# A Nanobody on the Helix and Strand Face of a GIY-YIG Domain

The target was a GIY-YIG nuclease family protein from Bacteroidota, a family best known for domains that cut DNA. The binder was a nanobody, a single antibody domain that reaches its target mainly through three loops, CDR1, CDR2 and CDR3. Both chains are numbered sequentially from their first residue.

Target sequence: MKGYTYILECCDGSFYTGSTKYLATRMEQHFSGNGPKYTRDRLPVKLVYFEVHQHIGIAFEREHQIKKWSRAKKIALIT

Starting design: EVQLVESGGGVVQPGGSLRLSCVASRIIGRLPAVAWYRQTPGNQRDWLATIIGSDIISYADSVKGRFTVSRDNAKNTVYLQMNSLRPEDTALYYCRDYIGNYWGQGTLVTVSS

The two are predicted to dock like this:
């Protein structure tokens, strides 16, 4: 089953990185204020990046990789 | 600065169909992540469907099986096909761009009530 790794830009300019099996449903949750506290407290958000992977496990590993990156490296990925 | 334009609203009988369109102004150029919402007077906007890319799609339970979201990349247009329309589907319908977080002005759908 495909997995997705994504980056949201929050209202304060910070980035939130996540992964999910169901990107469209997950975006609705964030955009409607039903997501985790971090994004819920920093609405509105924008979907600035996503990538698809063959399995959710790969997307999860990629999420954790990206979370360790500097802001400059995240911006370079977003392009 | 970017404008989204919904169209295709109108008056239909219960059981009828309409296809709504969402087009970005030339400035955006693309609509890779679009959601449809609707709003009745005195209520907040209700989410209906989201399309990301060509095939990442989700629907609200209230419209699943009756509404279909799709896109035509050549026309940079996202569609909402609405079938089996009911009086409770009467609303102002909006598209929203998740990339820039822009809204359109809405297109009115009235099901003969």
């Amino acid at each position: 089953m495909k997995g997705y790794t994504y980056i949201l830009e929050c209202c304060d300019g910070s980035f939130y990185t996540g992964s999910t099996k169901y990107l469209a449903t997950r975006m609705e949750q964030h955009f409607s204020g039903n997501g985790p506290k971090y994004t819920r407290d920093r609405l509105p958000v924008k979907l600035v990046y996503f990538e698809v992977h063959q399995h959710i496990g790969i997307a999860f590993e990629r999420e954790h990789q990206i979370k360790k990156w500097s802001r400059a490296k995240k911006i370079a990925l977003i392009t | 600065e970017v404008q989204l334009v919904e169209s295709g609203g109108g008056v239909v009988q219960p059981g009828g169909s309409l296809r709504l369109s969402c087009v970005a102004s030339r400035i955006i150029g693309r609509l890779p992540a679009v959601a449809w919402y609707r709003q009745t007077p005195g209520n907040q906007r209700d989410w209906l469907a989201t399309i990301i890319g060509s095939d990442i799609i989700s629907y609200a339970d209230s419209v699943k099986g009756r509404f279909t979201v799709s896109r035509d990349n050549a026309k940079n247009t996202v569609y909402l096909q609405m079938n089996s329309l009911r009086p409770e589907d009467t609303a102002l319908y909006y598209c929203r761009d998740y990339i820039g977080n822009y809204w359109g002005q809405g297109t009115l759908v009235t099901v003969s009530s």

Every structure and every effect on binding described here was computed by a prediction model; none was measured in a laboratory.

In the starting model, the nanobody sat across a target helix (L23 to F31) and the neighboring strands, which supplied Y4, K46, L47 and F50. CDR2 covered the helix: binder T50, I52, I56 and S58 all met target A24, I52 and I56 also reached L23, and S58 hydrogen-bonded to T25. CDR3 bridged helix and strand. Its Y98 lay against M27 and F31 and paired backbone to backbone with L47, R96 rested on F31, and I99 touched L47. From the framework, W47 covered E28.

## CDR3 along the L47 strand

The first variant combined S to M at position 58 in CDR2 with Y to L at position 98 in CDR3. It was predicted to bind far worse than the starting design, which remained the running best. S58 had contacted A24 and hydrogen-bonded to T25, while Y98 had joined M27, F31 and L47. The model could not place the variant reliably, so its new contacts are unknown. Methionine's inability to replace serine's side-chain hydrogen bond may have contributed.

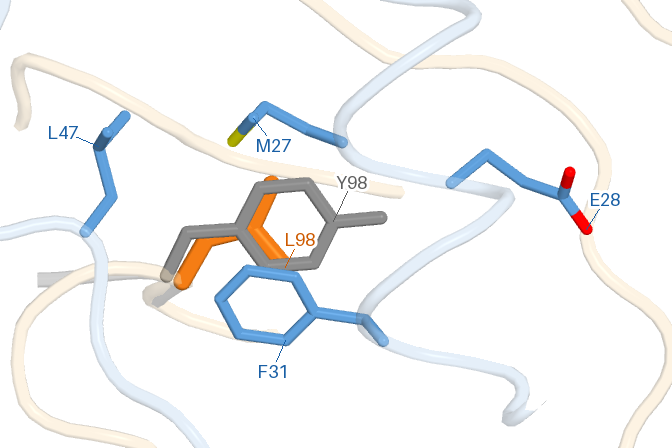
Y to L at position 98, laid onto the earlier pose, with the old side chain gray, the new one orange and target residues M27, E28, F31 and L47 blue. Throughout, dashed lines are the polar contacts of just the one model drawn; a bond that most other predictions lack is treated as absent in the text.

The next variant made one replacement, I to Q at position 99 in CDR3. It ranked higher than the starting design and became the running best. I99 had rested on L47; Q99 only grazed K46 and L47. Less contact with a better prediction suggests that a polar side chain suited this spot beside a charged lysine.

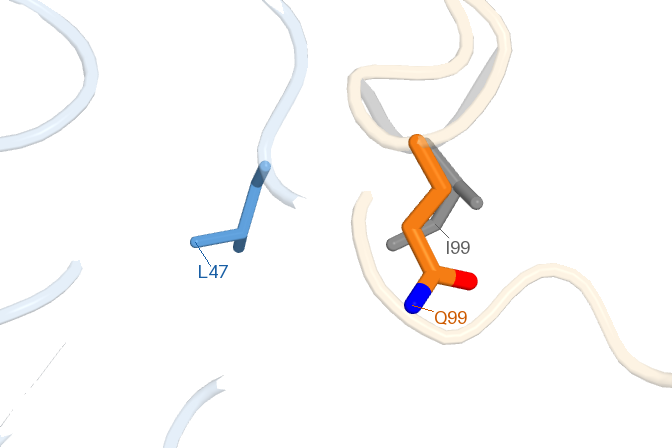
I to Q at position 99, with target residue L47.

Position 99 changed again, from Q to W, together with T to V at position 50 in CDR2. This variant was far inferior by the score, and the running best kept T50 and Q99. V50 still met A24, and W99 gained broad contact with L47, V48 and F50. The added contact did not translate into better predicted binding, perhaps because so large an aromatic group fitted poorly there, though the change at position 50 may also have mattered.

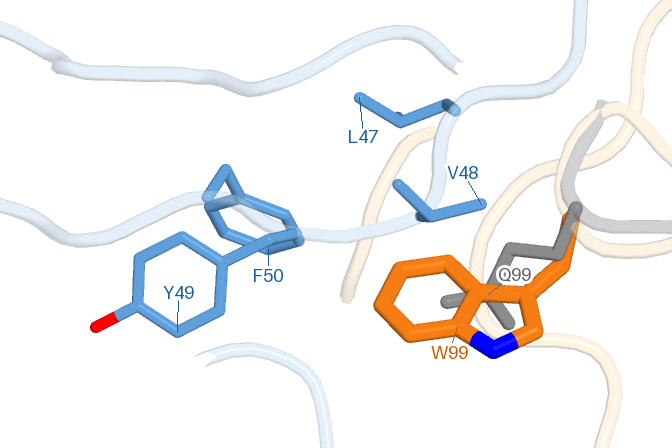
Q to W at position 99, with target residues L47, V48, Y49 and F50.

## CDR2 over the helix

Two CDR2 residues were then replaced: I to P at position 56 and S to D at position 58. The variant was expected to reduce affinity greatly, and it was not carried forward. I56 had packed against Y4, L23 and A24, and S58 had held A24 and T25; neither replacement kept a steady target contact. The whole pose shifted. Binder L31 now met F50 and Y37 engaged E28, but I52 lost A24 and M27. The loss of nonpolar contact over the helix probably outweighed those gains.

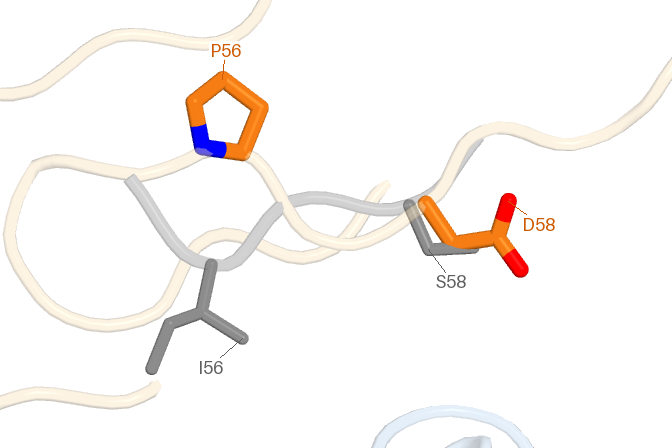
I to P at position 56 and S to D at position 58, with the old binder laid onto the new pose and no target residue close enough to be drawn.

The following variant paired I to F at position 52 in CDR2 with Y to Q at position 98 in CDR3. It ranked far lower, leaving the running best unchanged. I52 had been surrounded by L23, A24, M27, L47 and F50, and Y98 had covered M27 and F31. No dependable placement emerged for either new side chain. Glutamine's polar amide was probably a poor match for the nonpolar surroundings of position 98, but the bulkier residue at 52 could equally have been at fault.

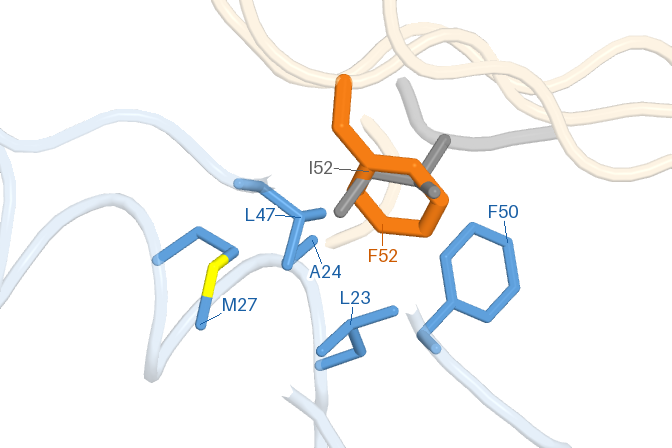
I to F at position 52, with target residues L23, A24, M27, L47 and F50.

Two glycines came next: G to Y at position 29 in CDR1 and G to S at position 100 in CDR3. Together they were expected to enhance affinity, and this variant became the running best. Y29 had no steady target contact, and S100 only skimmed K46, as the glycine had. The visible gain was next door, where the side chain of N101 now hydrogen-bonded to the backbone of V45. That bond may have helped, but the contacts do not show which replacement mattered.

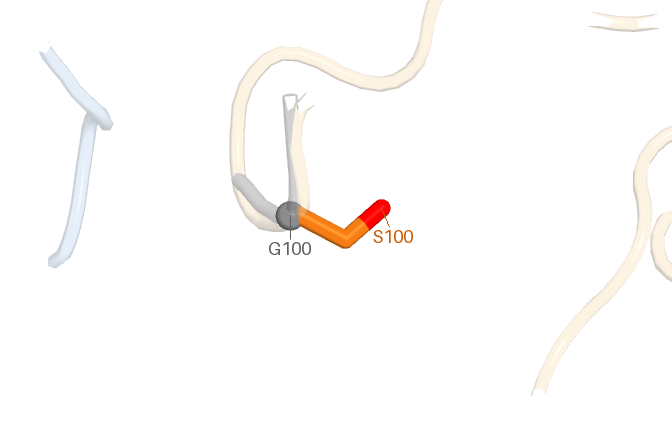
G to S at position 100, with no target residue close enough to be drawn.

## Where CDR3 meets F31

Y to L at position 98 was tried again, this time with I to L at position 57 in CDR2. The pair was predicted to bind far worse, so Y98 and I57 stayed. I57 had only brushed A24, whereas Y98 had spanned M27, F31 and L47. With no reliable pose for the variant, the contacts do not explain the result or divide the blame.

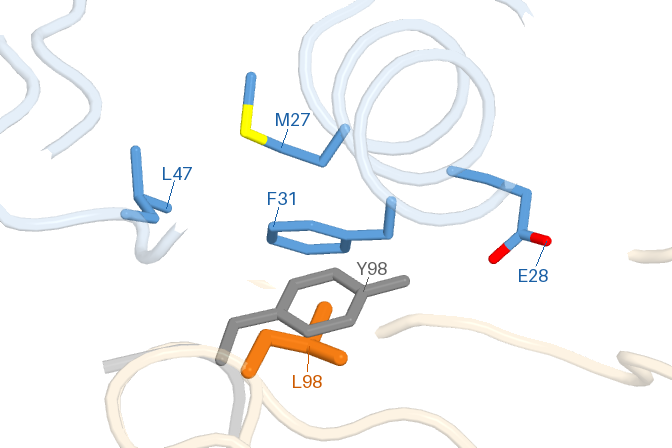
Y to L at position 98, with target residues M27, E28, F31 and L47.

S to H at position 58 was then combined with Y to S at position 98. By the score this variant was far inferior, and it was set aside. Again the interface could not be modelled with confidence. Serine is small and polar, so it probably could not replace the broad nonpolar cover that Y98 had given M27 and F31; the histidine's share is unresolved.

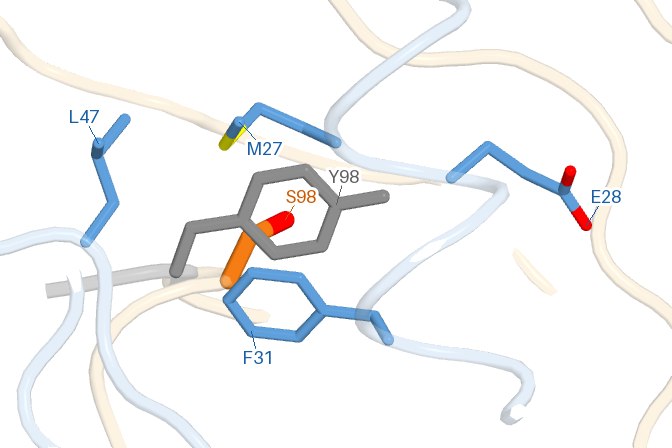
Y to S at position 98, laid onto the earlier pose, with target residues M27, E28, F31 and L47.

A variant with A to V at position 33 in CDR1 and I to L at position 57 in CDR2 ranked far below the running best, which was retained. A33 had lightly touched L47; V33 packed against both F31 and L47. L57 still only brushed A24. Elsewhere, Y37 gained a hydrogen bond to E28, I52 reached L47 and I56 reached F50. In exchange, R96 lost F31, and Y98 lost both M27 and its backbone pairing with L47. The bulkier valine may have crowded CDR3 out of place.

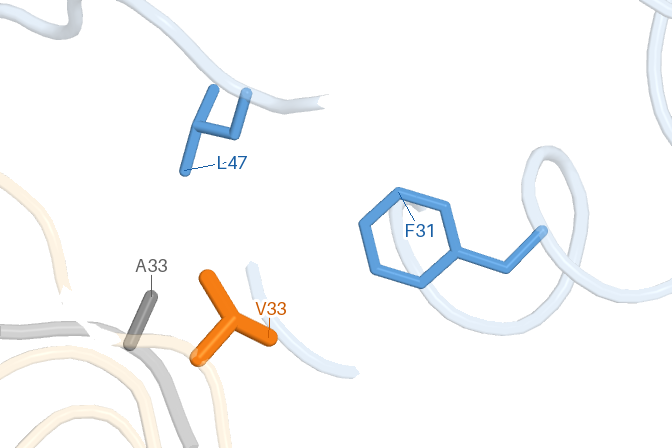
A to V at position 33, with target residues F31 and L47.

The next variant carried S to H at position 58 and Q to Y at position 99. Its predicted binding was much weaker, and neither replacement was kept. H58 held A24, packed on T25 as well and preserved the hydrogen bond to T25. Y99 left K46 and L47 for V48. These contacts do not account for so large a drop; the extra bulk of two rings is one possible cost.

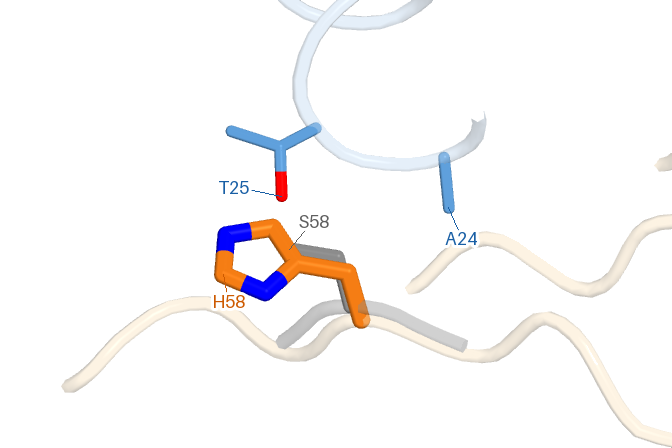
S to H at position 58, with target residues A24 and T25.

## The rim near K46 and the center of CDR2

A single replacement, S to R at position 100 in CDR3, was predicted to bind about as well as the running best, which stayed as it was. Both side chains barely reached K46. Arginine and lysine are both positively charged, so no attraction between them was to be expected.

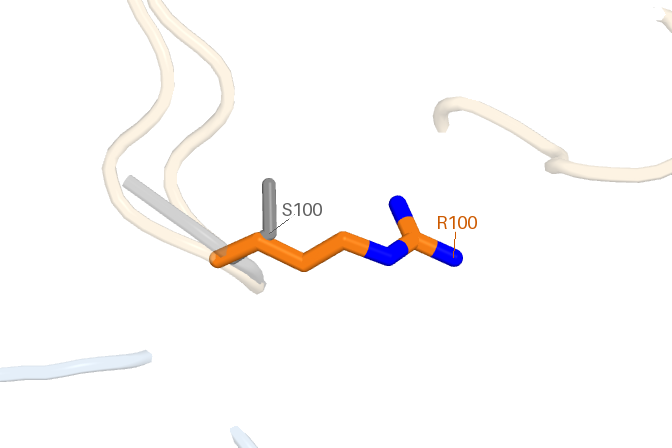
S to R at position 100, with no target residue close enough to be drawn.

T to I at position 50 was next joined to Y to F at position 98. The variant ranked far lower, and the running best was unchanged. T50 had met A24, while Y98 had covered M27 and F31 and paired with L47. Phenylalanine keeps the aromatic ring but lacks tyrosine's hydroxyl, and isoleucine likewise lacks threonine's. With no trustworthy pose, the importance of either loss remains open.

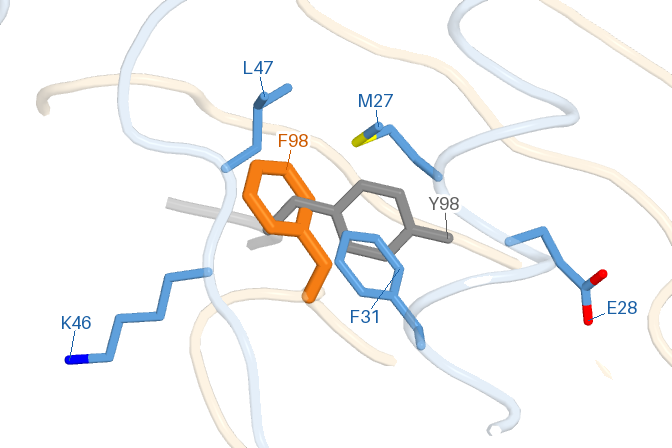
Y to F at position 98, with target residues M27, E28, F31, K46 and L47.

I to V at position 52 was tested with Y to H at position 98. This pair was expected to reduce affinity sharply and was not adopted. V52 kept I52's contacts with L23, A24, M27 and F50. H98 kept F31, added packing on K46 and L47, and used its side chain to hydrogen-bond to the L47 backbone, but it lost M27. The pose shifted: R30 bonded to the I78 backbone, A33 met F31 and T50 bonded to E28, while R96 lost F31 and N101 lost V45. Histidine's greater polarity may have suited the M27 side poorly.

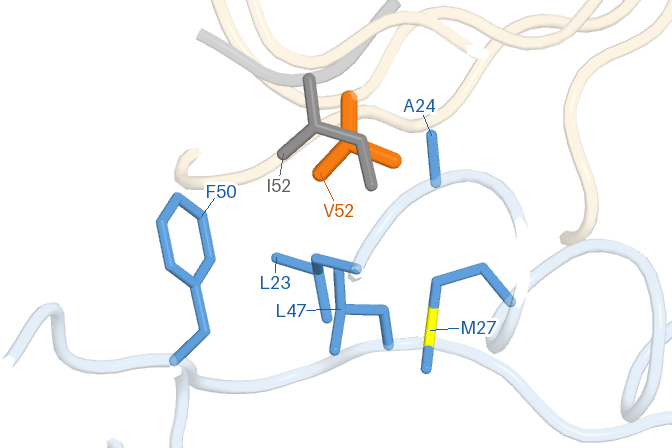
I to V at position 52, with target residues L23, A24, M27, L47 and F50.

S to N at position 54 in CDR2, made alone, left predicted binding essentially level, and the running best was kept. Neither side chain had a steady target contact, which fits the absence of a clear effect.

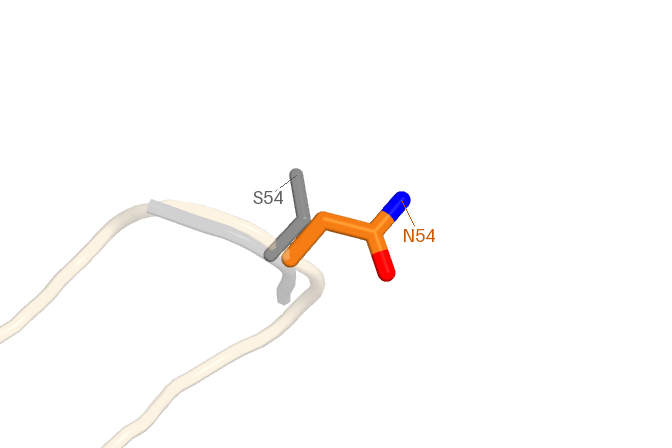
S to N at position 54, with no target residue close enough to be drawn.

## The Y4 and F50 sides of the site

I to F at position 56 was paired with S to T at position 100. The variant was far inferior by the score, so I56 and S100 remained. F56 kept Y4 but lost L23 and A24, and T100 skimmed K46 much as serine had. S58 gained packing on T25, while R96 lost F31. The larger aromatic side chain probably fitted the helix less well than isoleucine.

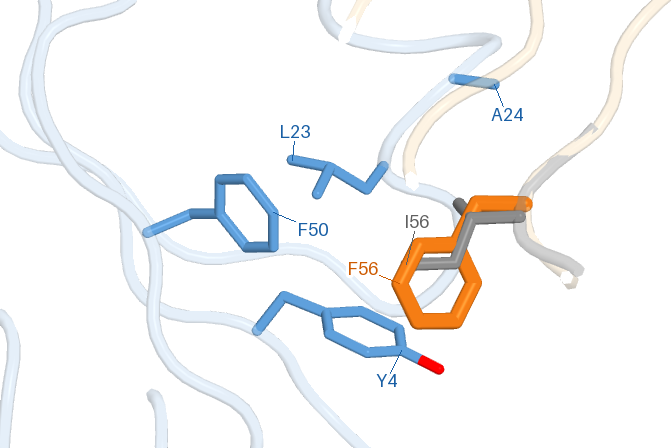
I to F at position 56, with target residues Y4, L23, A24 and F50.

A to G at position 33 and Q to Y at position 99 formed the next variant. It was predicted to bind worse, and the running best stood. G33 gave up the light touch on L47, and Y99 turned to V48. Y37 gained a hydrogen bond to E28, I52 reached L47, and I56 exchanged A24 for F50. Glycine's lack of a side chain explains the lost touch at 33, but not how much it mattered.

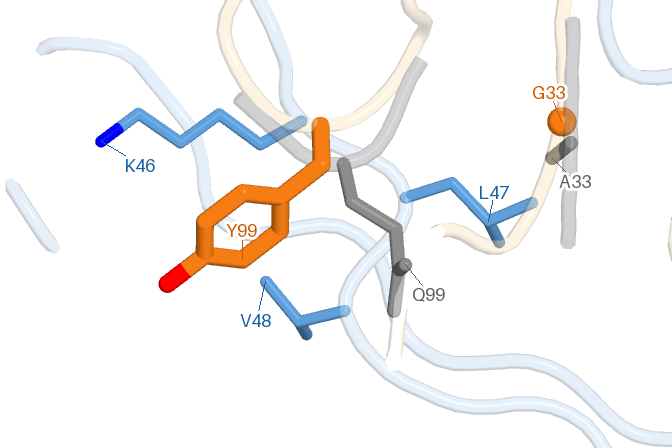
Q to Y at position 99 and A to G at position 33, with target residues K46, L47 and V48.

I to H at position 56 was combined with Y to D at position 98. The result ranked far lower and was discarded. I56 had covered Y4, L23 and A24, and Y98 had faced M27 and F31. Neither replacement could be placed reliably. A charged aspartate was probably ill suited to those nonpolar neighbors, although the histidine may also have contributed.

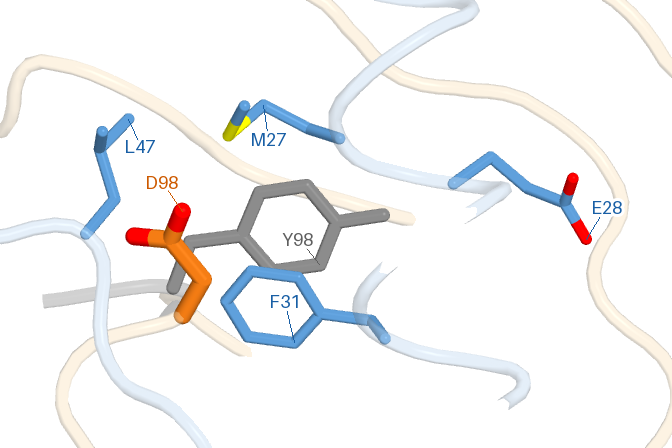
Y to D at position 98, laid onto the earlier pose, with target residues M27, E28, F31 and L47.

I to V at position 56, this time on its own, was predicted to bind worse, so isoleucine stayed. V56 still met Y4, L23 and A24. Valine is slightly smaller, and the lost nonpolar surface may have been enough to weaken the predicted fit.

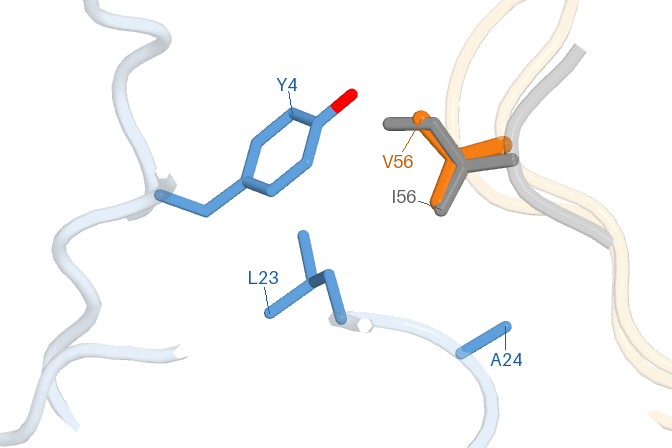
I to V at position 56, with target residues Y4, L23 and A24.

P to I at position 32 in CDR1 was joined to Y to L at position 98 in CDR3. The pair was predicted to bind better and became the running best. P32 had made no steady target contact; I32 packed against F50. L98 lost M27 but kept F31 and the backbone pairing with L47. The new nonpolar contact at F50 may have compensated for the smaller side chain at 98, though the two effects were never separated.

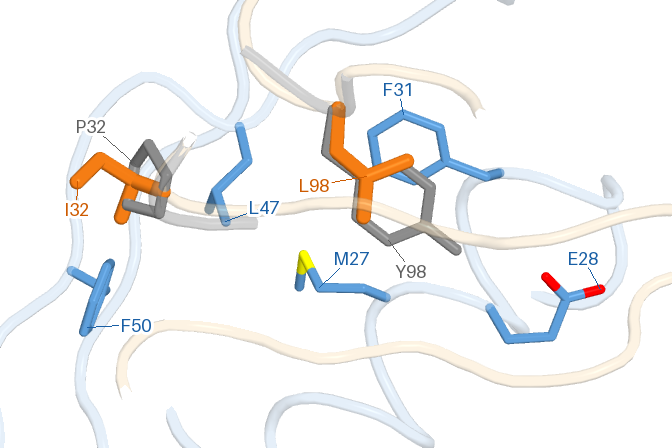
Y to L at position 98 and P to I at position 32, with target residues M27, E28, F31, L47 and F50.

## What this target wants from a binder

Final design: EVQLVESGGGVVQPGGSLRLSCVASRIIYRLIAVAWYRQTPGNQRDWLATIIGSDIISYADSVKGRFTVSRDNAKNTVYLQMNSLRPEDTALYYCRDLQSNYWGQGTLVTVSS

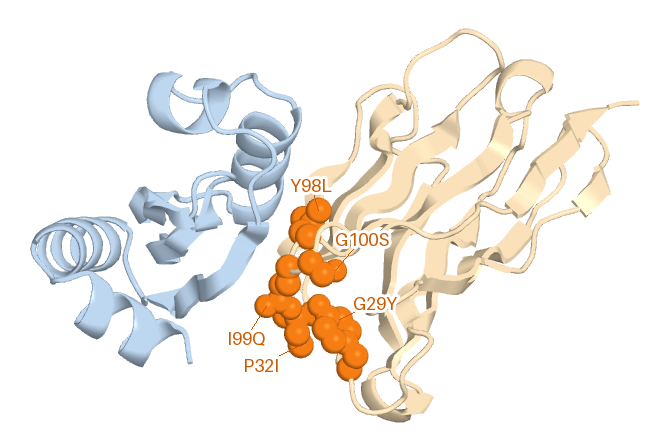
The whole final complex, with the target pale blue, the binder pale orange and the side chains that differ from the start shown as orange spheres.

This last running best was the best design overall, predicted to bind far better than the start. It carried Y29, I32, L98, Q99 and S100.

The predictions favor a nonpolar CDR2 surface over the helix. At position 56, isoleucine met Y4, L23 and A24, and even valine alone was predicted to be worse. Isoleucine at 52 filled the space among L23, A24 and F50; phenylalanine and valine there appeared only in poorer pairs. Small, polar S58 met A24 and T25, and no variant replacing it ranked higher, though each carried a second change. T50 and A33 are likewise best left alone, with the same caution.

In CDR3, position 98 needs a side chain that can cover F31 while its backbone pairs with L47. Tyrosine did this, and so did leucine alongside I32. Leucine failed with other partners, so it is not a safe replacement by itself. Polar or charged residues at 98 appeared only in much poorer variants. Position 99 favored glutamine over isoleucine in a clean comparison; tryptophan and tyrosine fared badly in combinations.

Nonpolar contact with F50 from position 32 looks promising, as does N101 bonding to the V45 backbone, but neither was isolated. Positions 54 and 100 tolerated single polar or charged replacements without clear gain. The broader lesson is to avoid judging a replacement by added contact alone: W99 touched more of the target than Q99, yet its variant was predicted to bind far worse.